# Shaping a minibinder against a Rho-binding antiterminator

A helical glutamate, with small and nonpolar side chains nearby, marked the binding site on the target, the Rho-binding antiterminator from Flammeovirgaceae. Its partner was a helical minibinder of 78 residues. All structures and binding effects described here were inferred by computation, not observed in experiments.

Target sequence: MDKIYQPINCSLYDYLEAAITKNETVQLLISVQEEKEQEIISKFKDLFTKKGEEFLVLENGSTIRLDQILFLNGINFKAQNYCSF

Starting binder: NPLSKKQKKQVKKAKKTIDKILKKNKKKISKKKRKKLRNIMYDFADDAMRVVSSDDKEGVKKVRKRLVRMLERMLRYQ

Folding the sequences together gives this model.
């Protein structure tokens, strides 16, 4: 769903950076069009920002926008405050 | 899991970079939050340098770049 990008919380972002660094295989659940969900199992190559939106690059080169992410390895990060320490 | 001598050197450099960025941004974040953020980043630096070979100079550069990217993002959205 292409809505105005909402930056994800820092816990989720930190998890993604760690997964790239450790070259871990991650089970990813993402939101797609019309309230549907898609499961992806992949290693992550990188993160990038384009026009204020943040994207994850998967091992096969495809990209997802970070606010599509619902779960990582069954962990729901949406309950966390934005960057609450 | 003790770090090698080379890994300790790279961690020390990463922590020095983290401290520099936090000092530059001390007006933007409370002292309490800055201390917590430093601890988070220090722990990440230790963990990240364990997973990269000390002989992999490009891997070390990528880890340092990711550490800076993480820290700057956390400062932006705190």
């Amino acid at each position: 769903m292409d809505k105005i990008y909402q930056p994800i919380n820092c816990s989720l972002y930190d998890y993604l950076e760690a997964a790239i660094t450790k070259n871990e295989t991650v089970q990813l659940l993402i939101s797609v069009q019309e309230e549907k969900e898609q499961e992806i199992i992949s290693k992550f190559k990188d993160l990038f920002t384009k026009k204020g939106e943040e994207f994850l690059v998967l091992e096969n080169g495809s990209t997802i926008r970070l606010d599509q992410i619902l779960f990582l390895n069954g962990i729901n990060f949406k309950a966390q405050n934005y960057c609450s320490f | 899991n003790p770090l090698s001598k080379k890994q300790k050197k790279q961690v020390k450099k990463a922590k020095k970079t983290i401290d520099k960025i936090l000092k530059k941004n001390k007006k933007k974040i409370s002292k309490k939050k800055r201390k917590k953020l430093r601890n988070i980043m220090y722990d990440f630096a230790d963990d990240a340098m364990r997973v990269v070979s000390s002989d992999d100079k490009e891997g070390v550069k990528k880890v340092r770049k990711r550490l800076v990217r993480m820290l700057e993002r956390m400062l932006r959205y705190q």

The binder met the target with its second and third helices. Each design made one binder mutation in the current lead, initially the starting sequence.

## 1. Arginine in place of Tyr77

Tyr77, at the end of the binder's third helix, rested against Pro7 in a target loop. Arginine brought a large predicted loss. No reliable pose emerged, perhaps because a flexible, charged chain replaced a ring well suited to lying against proline.

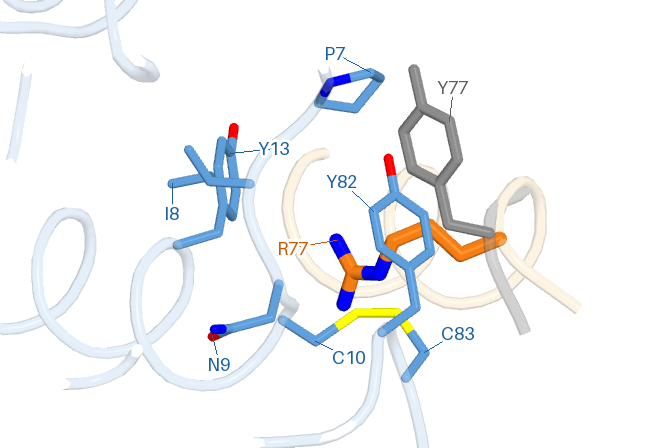
Arginine (orange) in place of Tyr77 (gray), overlaid on the earlier pose, with target Pro7, Tyr13 and Tyr82 in blue. Each close-up shows one of several predicted models, with close polar atoms joined by dashes; the text counts only contacts that most of the models share.

## 2. Leucine in place of Gln78

The binder's last residue, Gln78, touched the target's terminal Phe85. With leucine, predicted binding was essentially unchanged, and the mutation was not kept. Leucine also met Phe85, but binder Met74 lost that contact, possibly offsetting any hydrophobic benefit.

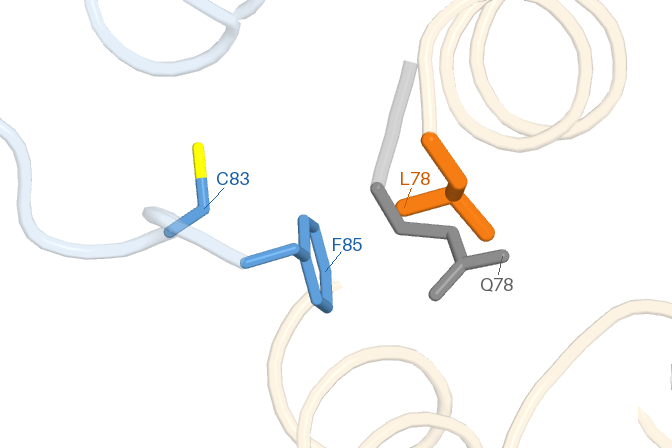
Leucine in place of Gln78, beside target Cys83 and Phe85.

## 3. Histidine in place of Arg73

From the third helix, Arg73 hydrogen-bonded to the target's Ile8 backbone, lay against Tyr13 and formed a salt bridge with Glu54. Predicted affinity fell sharply with histidine. The binder could not be placed with confidence; histidine, shorter and mostly neutral, probably could not span those partners.

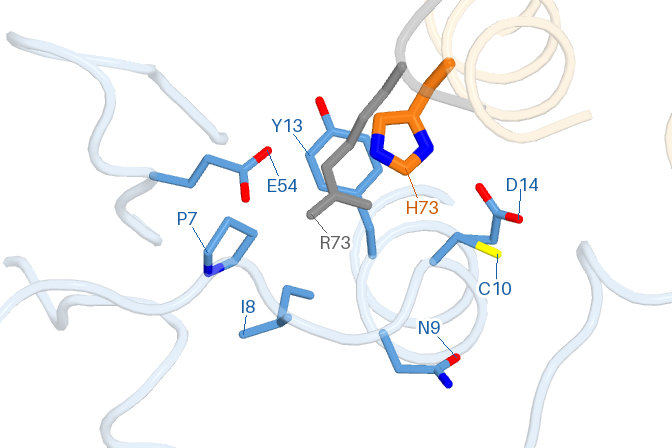
Histidine in place of Arg73, near target Ile8, Tyr13 and Glu54.

## 4. Glutamate in place of Val63

Val63, in the third helix, only grazed target Thr21. Glutamate was predicted to destabilize the complex severely, leaving no dependable pose. So slight a contact does not explain this, although an added negative charge may have been unwelcome near an acidic site.

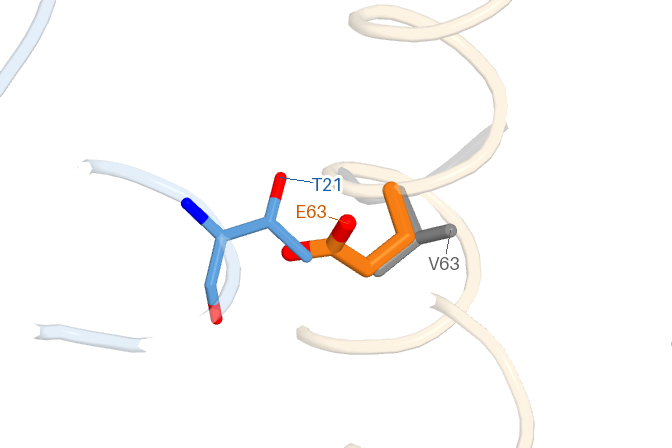
Glutamate in place of Val63, overlaid on the earlier pose beside target Thr21.

## 5. Methionine in place of Phe44

Phe44, in the second helix, covered target Glu17 and Ala18. Predicted affinity held about level, so phenylalanine stayed. Methionine merely brushed target Asp14, and binder Val51 lost its contacts with target Thr21 and Lys22. Binder Arg66 traded target Ile20 for Ala18 and a salt bridge to Asp14, while binder Lys65 paired with target Asp46. The new charge pairs may have balanced the lost packing.

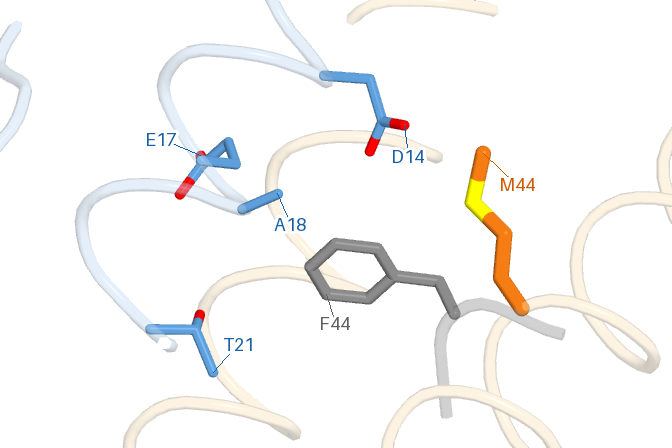
Methionine in place of Phe44, with target Asp14, Glu17 and Ala18.

## 6. Alanine in place of Arg73

This mutation cut back the side chain that linked target Ile8, Tyr13 and Glu54. The design was predicted to bind far more weakly. Its placement was uncertain, consistent with a methyl group offering neither reach, charge nor hydrogen bonds.

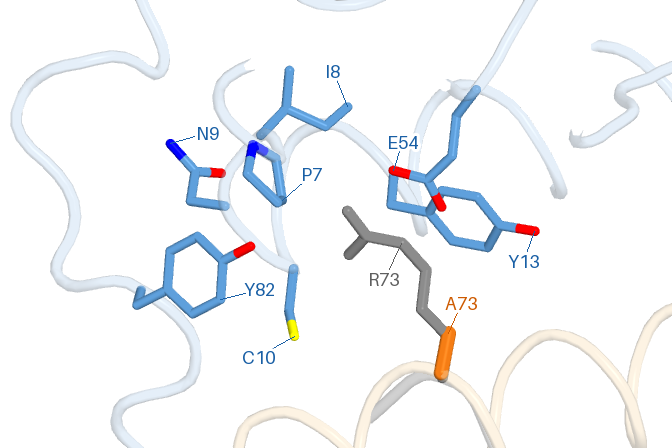
Alanine in place of Arg73, overlaid on the earlier pose near target Ile8, Tyr13 and Glu54.

## 7. Tyrosine in place of Arg73

Here a large aromatic residue replaced the arginine lying against target Tyr13 and paired with Glu54. Predicted binding was greatly reduced, with no trustworthy pose. Together with histidine and alanine, this suggested that the position needed arginine's charge and hydrogen-bond donors as well as its bulk.

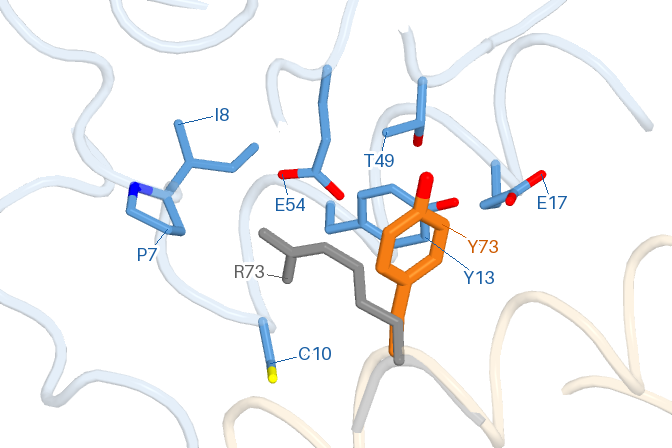
Tyrosine in place of Arg73, overlaid on the earlier pose near target Tyr13, Glu17 and Glu54.

## 8. Lysine in place of Arg66

Arg66, in the third helix, leaned on target Ile20. Lysine produced a large predicted loss and an unresolved binding mode. Positive charge alone was apparently insufficient. Arginine's broad guanidinium group may have mattered, though the Ile20 contact did not reveal why.

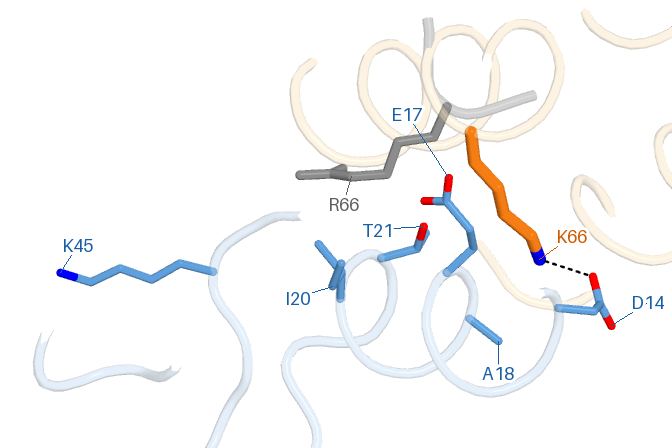
Lysine in place of Arg66, near target Glu17, Ile20 and Lys45.

## 9. Phenylalanine in place of Arg66

A nonpolar ring replaced the same arginine beside target Ile20. Predicted affinity dropped steeply, and no convincing complex formed. Hydrophobic surface seemed no better than lysine's charge as a substitute for arginine.

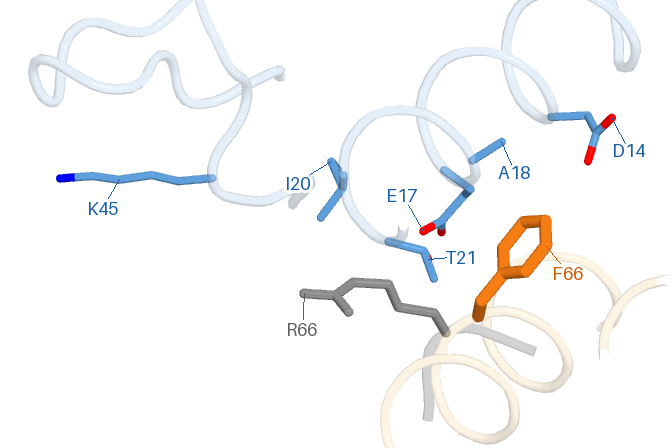
Phenylalanine in place of Arg66, with target Glu17, Ile20 and Thr21.

## 10. Histidine in place of Tyr77

Histidine put a smaller, more polar ring where tyrosine met target Pro7. This design was predicted to bind more weakly. Its pose was too uncertain to interpret, but poorer nonpolar packing against the proline was a plausible cause.

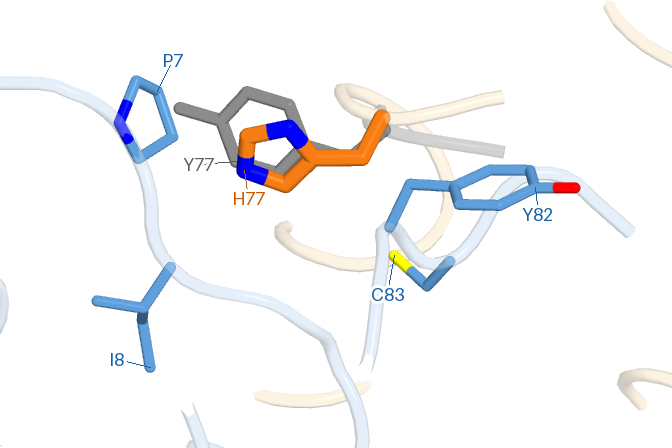
Histidine in place of Tyr77, near target Pro7, Tyr82 and Cys83.

## 11. Leucine in place of Ala48

Ala48, in the second helix, scarcely reached target Thr21. Leucine gave a large predicted gain, and this design became the current lead. The longer side chain settled against target Ala18 and Thr21, probably filling space above these small helical residues and burying nonpolar surface. Nearby, binder Phe44 shifted from target Glu17 and Ala18 to Asp14, and binder Val52 took over from Val51 against Thr21.

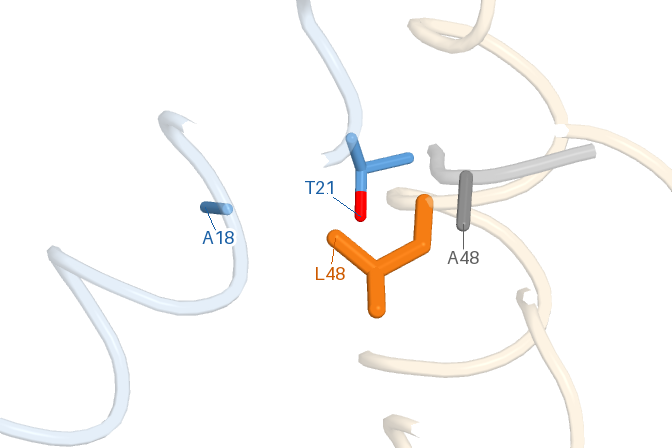
Leucine in place of Ala48, beside target Ala18 and Thr21.

## 12. Phenylalanine in place of Tyr77

With Leu48 retained, this mutation removed the hydroxyl from the ring touching target Pro7. Predicted binding was about the same, and tyrosine remained in the current lead. Phenylalanine contacted target Pro7, Tyr82 and Cys83, while binder Arg76 gained a salt bridge to target Glu54. The hydroxyl therefore appeared dispensable, and the extra contacts brought no evident advantage.

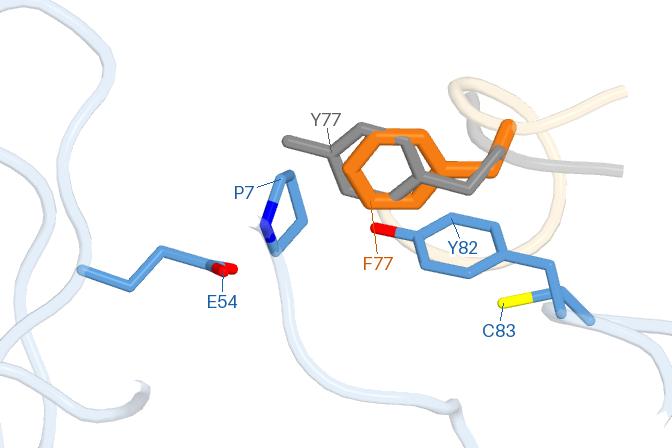
Phenylalanine in place of Tyr77, with target Pro7, Glu54, Tyr82 and Cys83.

## 13. Glutamine in place of Arg66

In the current lead, Arg66 lay against target Glu17 and Ile20 and formed salt bridges with target Glu17 and Asp46. Glutamine was predicted to destabilize the complex greatly, and no reliable arrangement was found. Given the lysine and phenylalanine results, the likely requirement was a long cation with a head broad enough to engage both carboxylates.

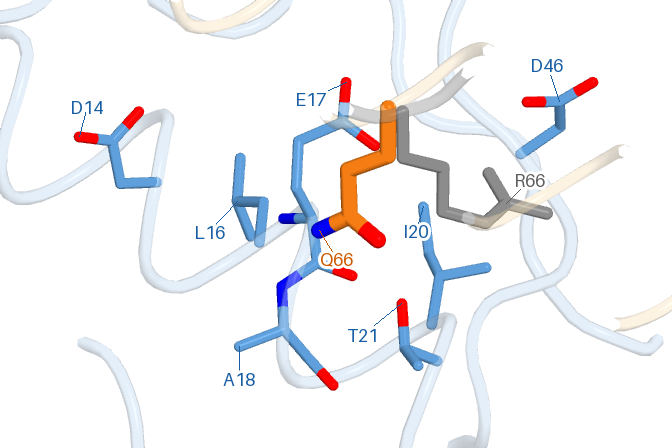
Glutamine in place of Arg66, overlaid on the earlier pose near target Glu17, Ile20 and Asp46.

## 14. Glycine in place of Tyr77

Glycine removed the whole side chain that rested on target Pro7. Predicted affinity fell. The new residue only skimmed target Tyr82 and Cys83, binder Gln78 hydrogen-bonded to the Cys83 backbone, and binder Val51 replaced Val52 against target Thr21. Losing the proline contact probably outweighed these adjustments, and glycine may also have loosened the helix end.

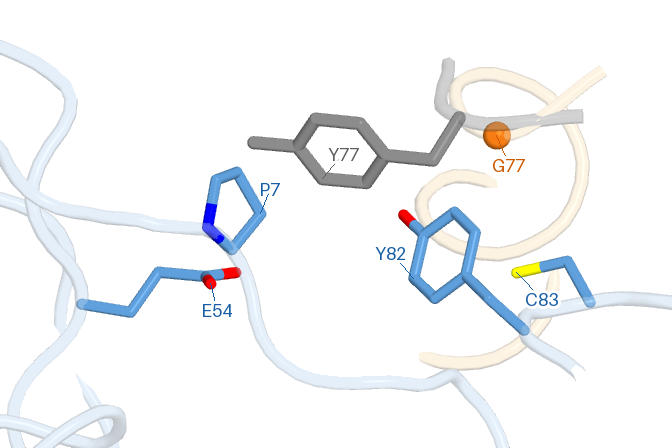
Glycine in place of Tyr77, near target Pro7, Tyr82 and Cys83.

## 15. Glutamate in place of Asp46

The binder's own Asp46, in its second helix, had no persistent contact with the target. With glutamate, the design was predicted to bind more tightly and became the current lead.

Glu46 made no steady contact either, but other residues adjusted. Binder Asp47 formed a salt bridge with target Lys22, Arg69 hydrogen-bonded to target Tyr13, and Val51 displaced Val52 at target Thr21. Binder Arg66 and Arg73 lost packing against target Glu17 and Glu54, respectively, while keeping their salt bridges. The effect was presumably indirect, perhaps because glutamate favors helices more than aspartate does.

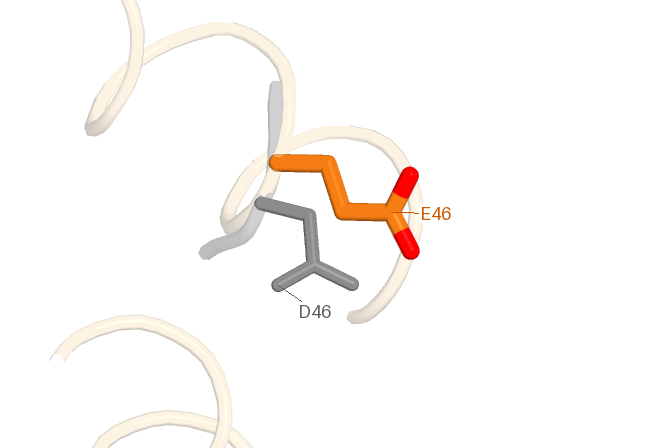
Glutamate in place of binder Asp46, with no target residue close enough to draw.

## 16. Proline in place of Leu48

In the current lead, now carrying Glu46, Leu48 covered target Ala18 and Thr21. Predicted binding was drastically reduced by proline, and the pose became uncertain. Proline lacks both leucine's reach and a backbone amide hydrogen, so it probably removed packing and distorted the second helix.

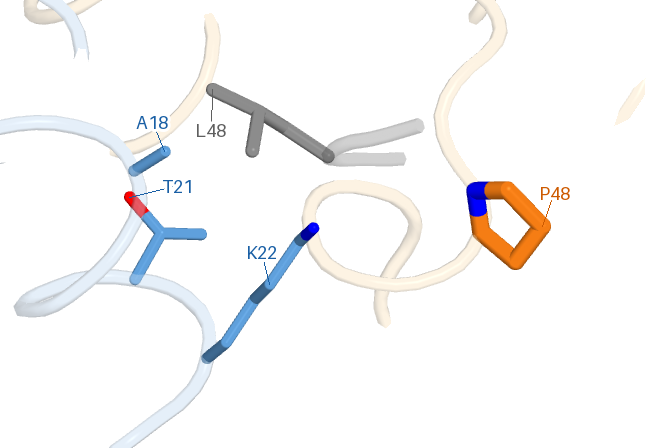
Proline in place of Leu48, overlaid on the earlier pose beside target Ala18, Thr21 and Lys22.

## 17. Histidine in place of Tyr77, alongside Glu46 and Leu48

Tyr77 still lay against target Pro7 when histidine was tried in this newer background. The result was again a predicted loss. This time histidine kept the proline contact, while binder Lys36 gained packing against target Phe85 and Arg66 against target Glu17. These contacts did not explain the loss, but the series suggested that a larger, less polar ring suited Pro7 better.

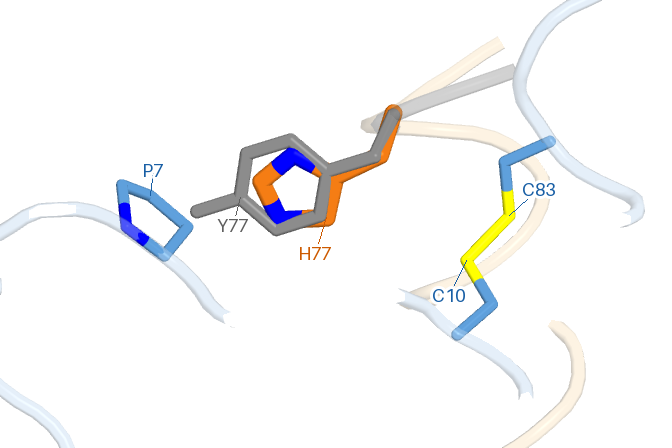
Histidine in place of Tyr77, with target Pro7, Cys10 and Cys83.

## The resulting binder and what the target favored

The best design carried leucine in place of Ala48 and glutamate in place of Asp46. It had a confidently modelled interface and was predicted to bind far more tightly than the start.

Final binder: NPLSKKQKKQVKKAKKTIDKILKKNKKKISKKKRKKLRNIMYDFAEDLMRVVSSDDKEGVKKVRKRLVRMLERMLRYQ

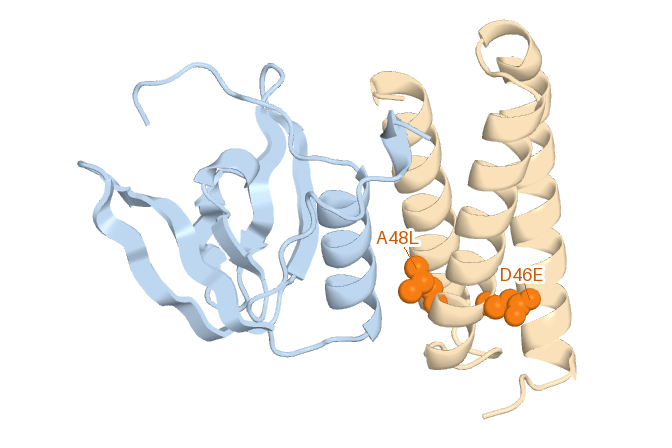
The final complex, with the target pale blue, the binder pale orange and the mutated side chains as orange spheres.

The predictions favored arginines along the binder's third helix, facing the target's acidic residues. Binder Arg66 and Arg69 both paired with target Glu17 and Asp46, while Arg73 joined target Glu54, Tyr13 and the Ile8 backbone. Every replacement tried at 66 or 73 caused a large predicted loss. Arg69 went untested, as did binder Met70 and Met74, which supplied neighboring packing.

Around this charged center, the predictions favored leucine at binder position 48, over target Ala18 and Thr21, and tyrosine or phenylalanine at 77, against target Pro7. Glutamate was preferred to aspartate at binder position 46, outside the contact surface, while methionine at 44 and leucine at 78 made little difference. The computed results argued against replacing the arginines at 66 and 73, and against glutamate at 63, proline at 48, and arginine, histidine or glycine at 77.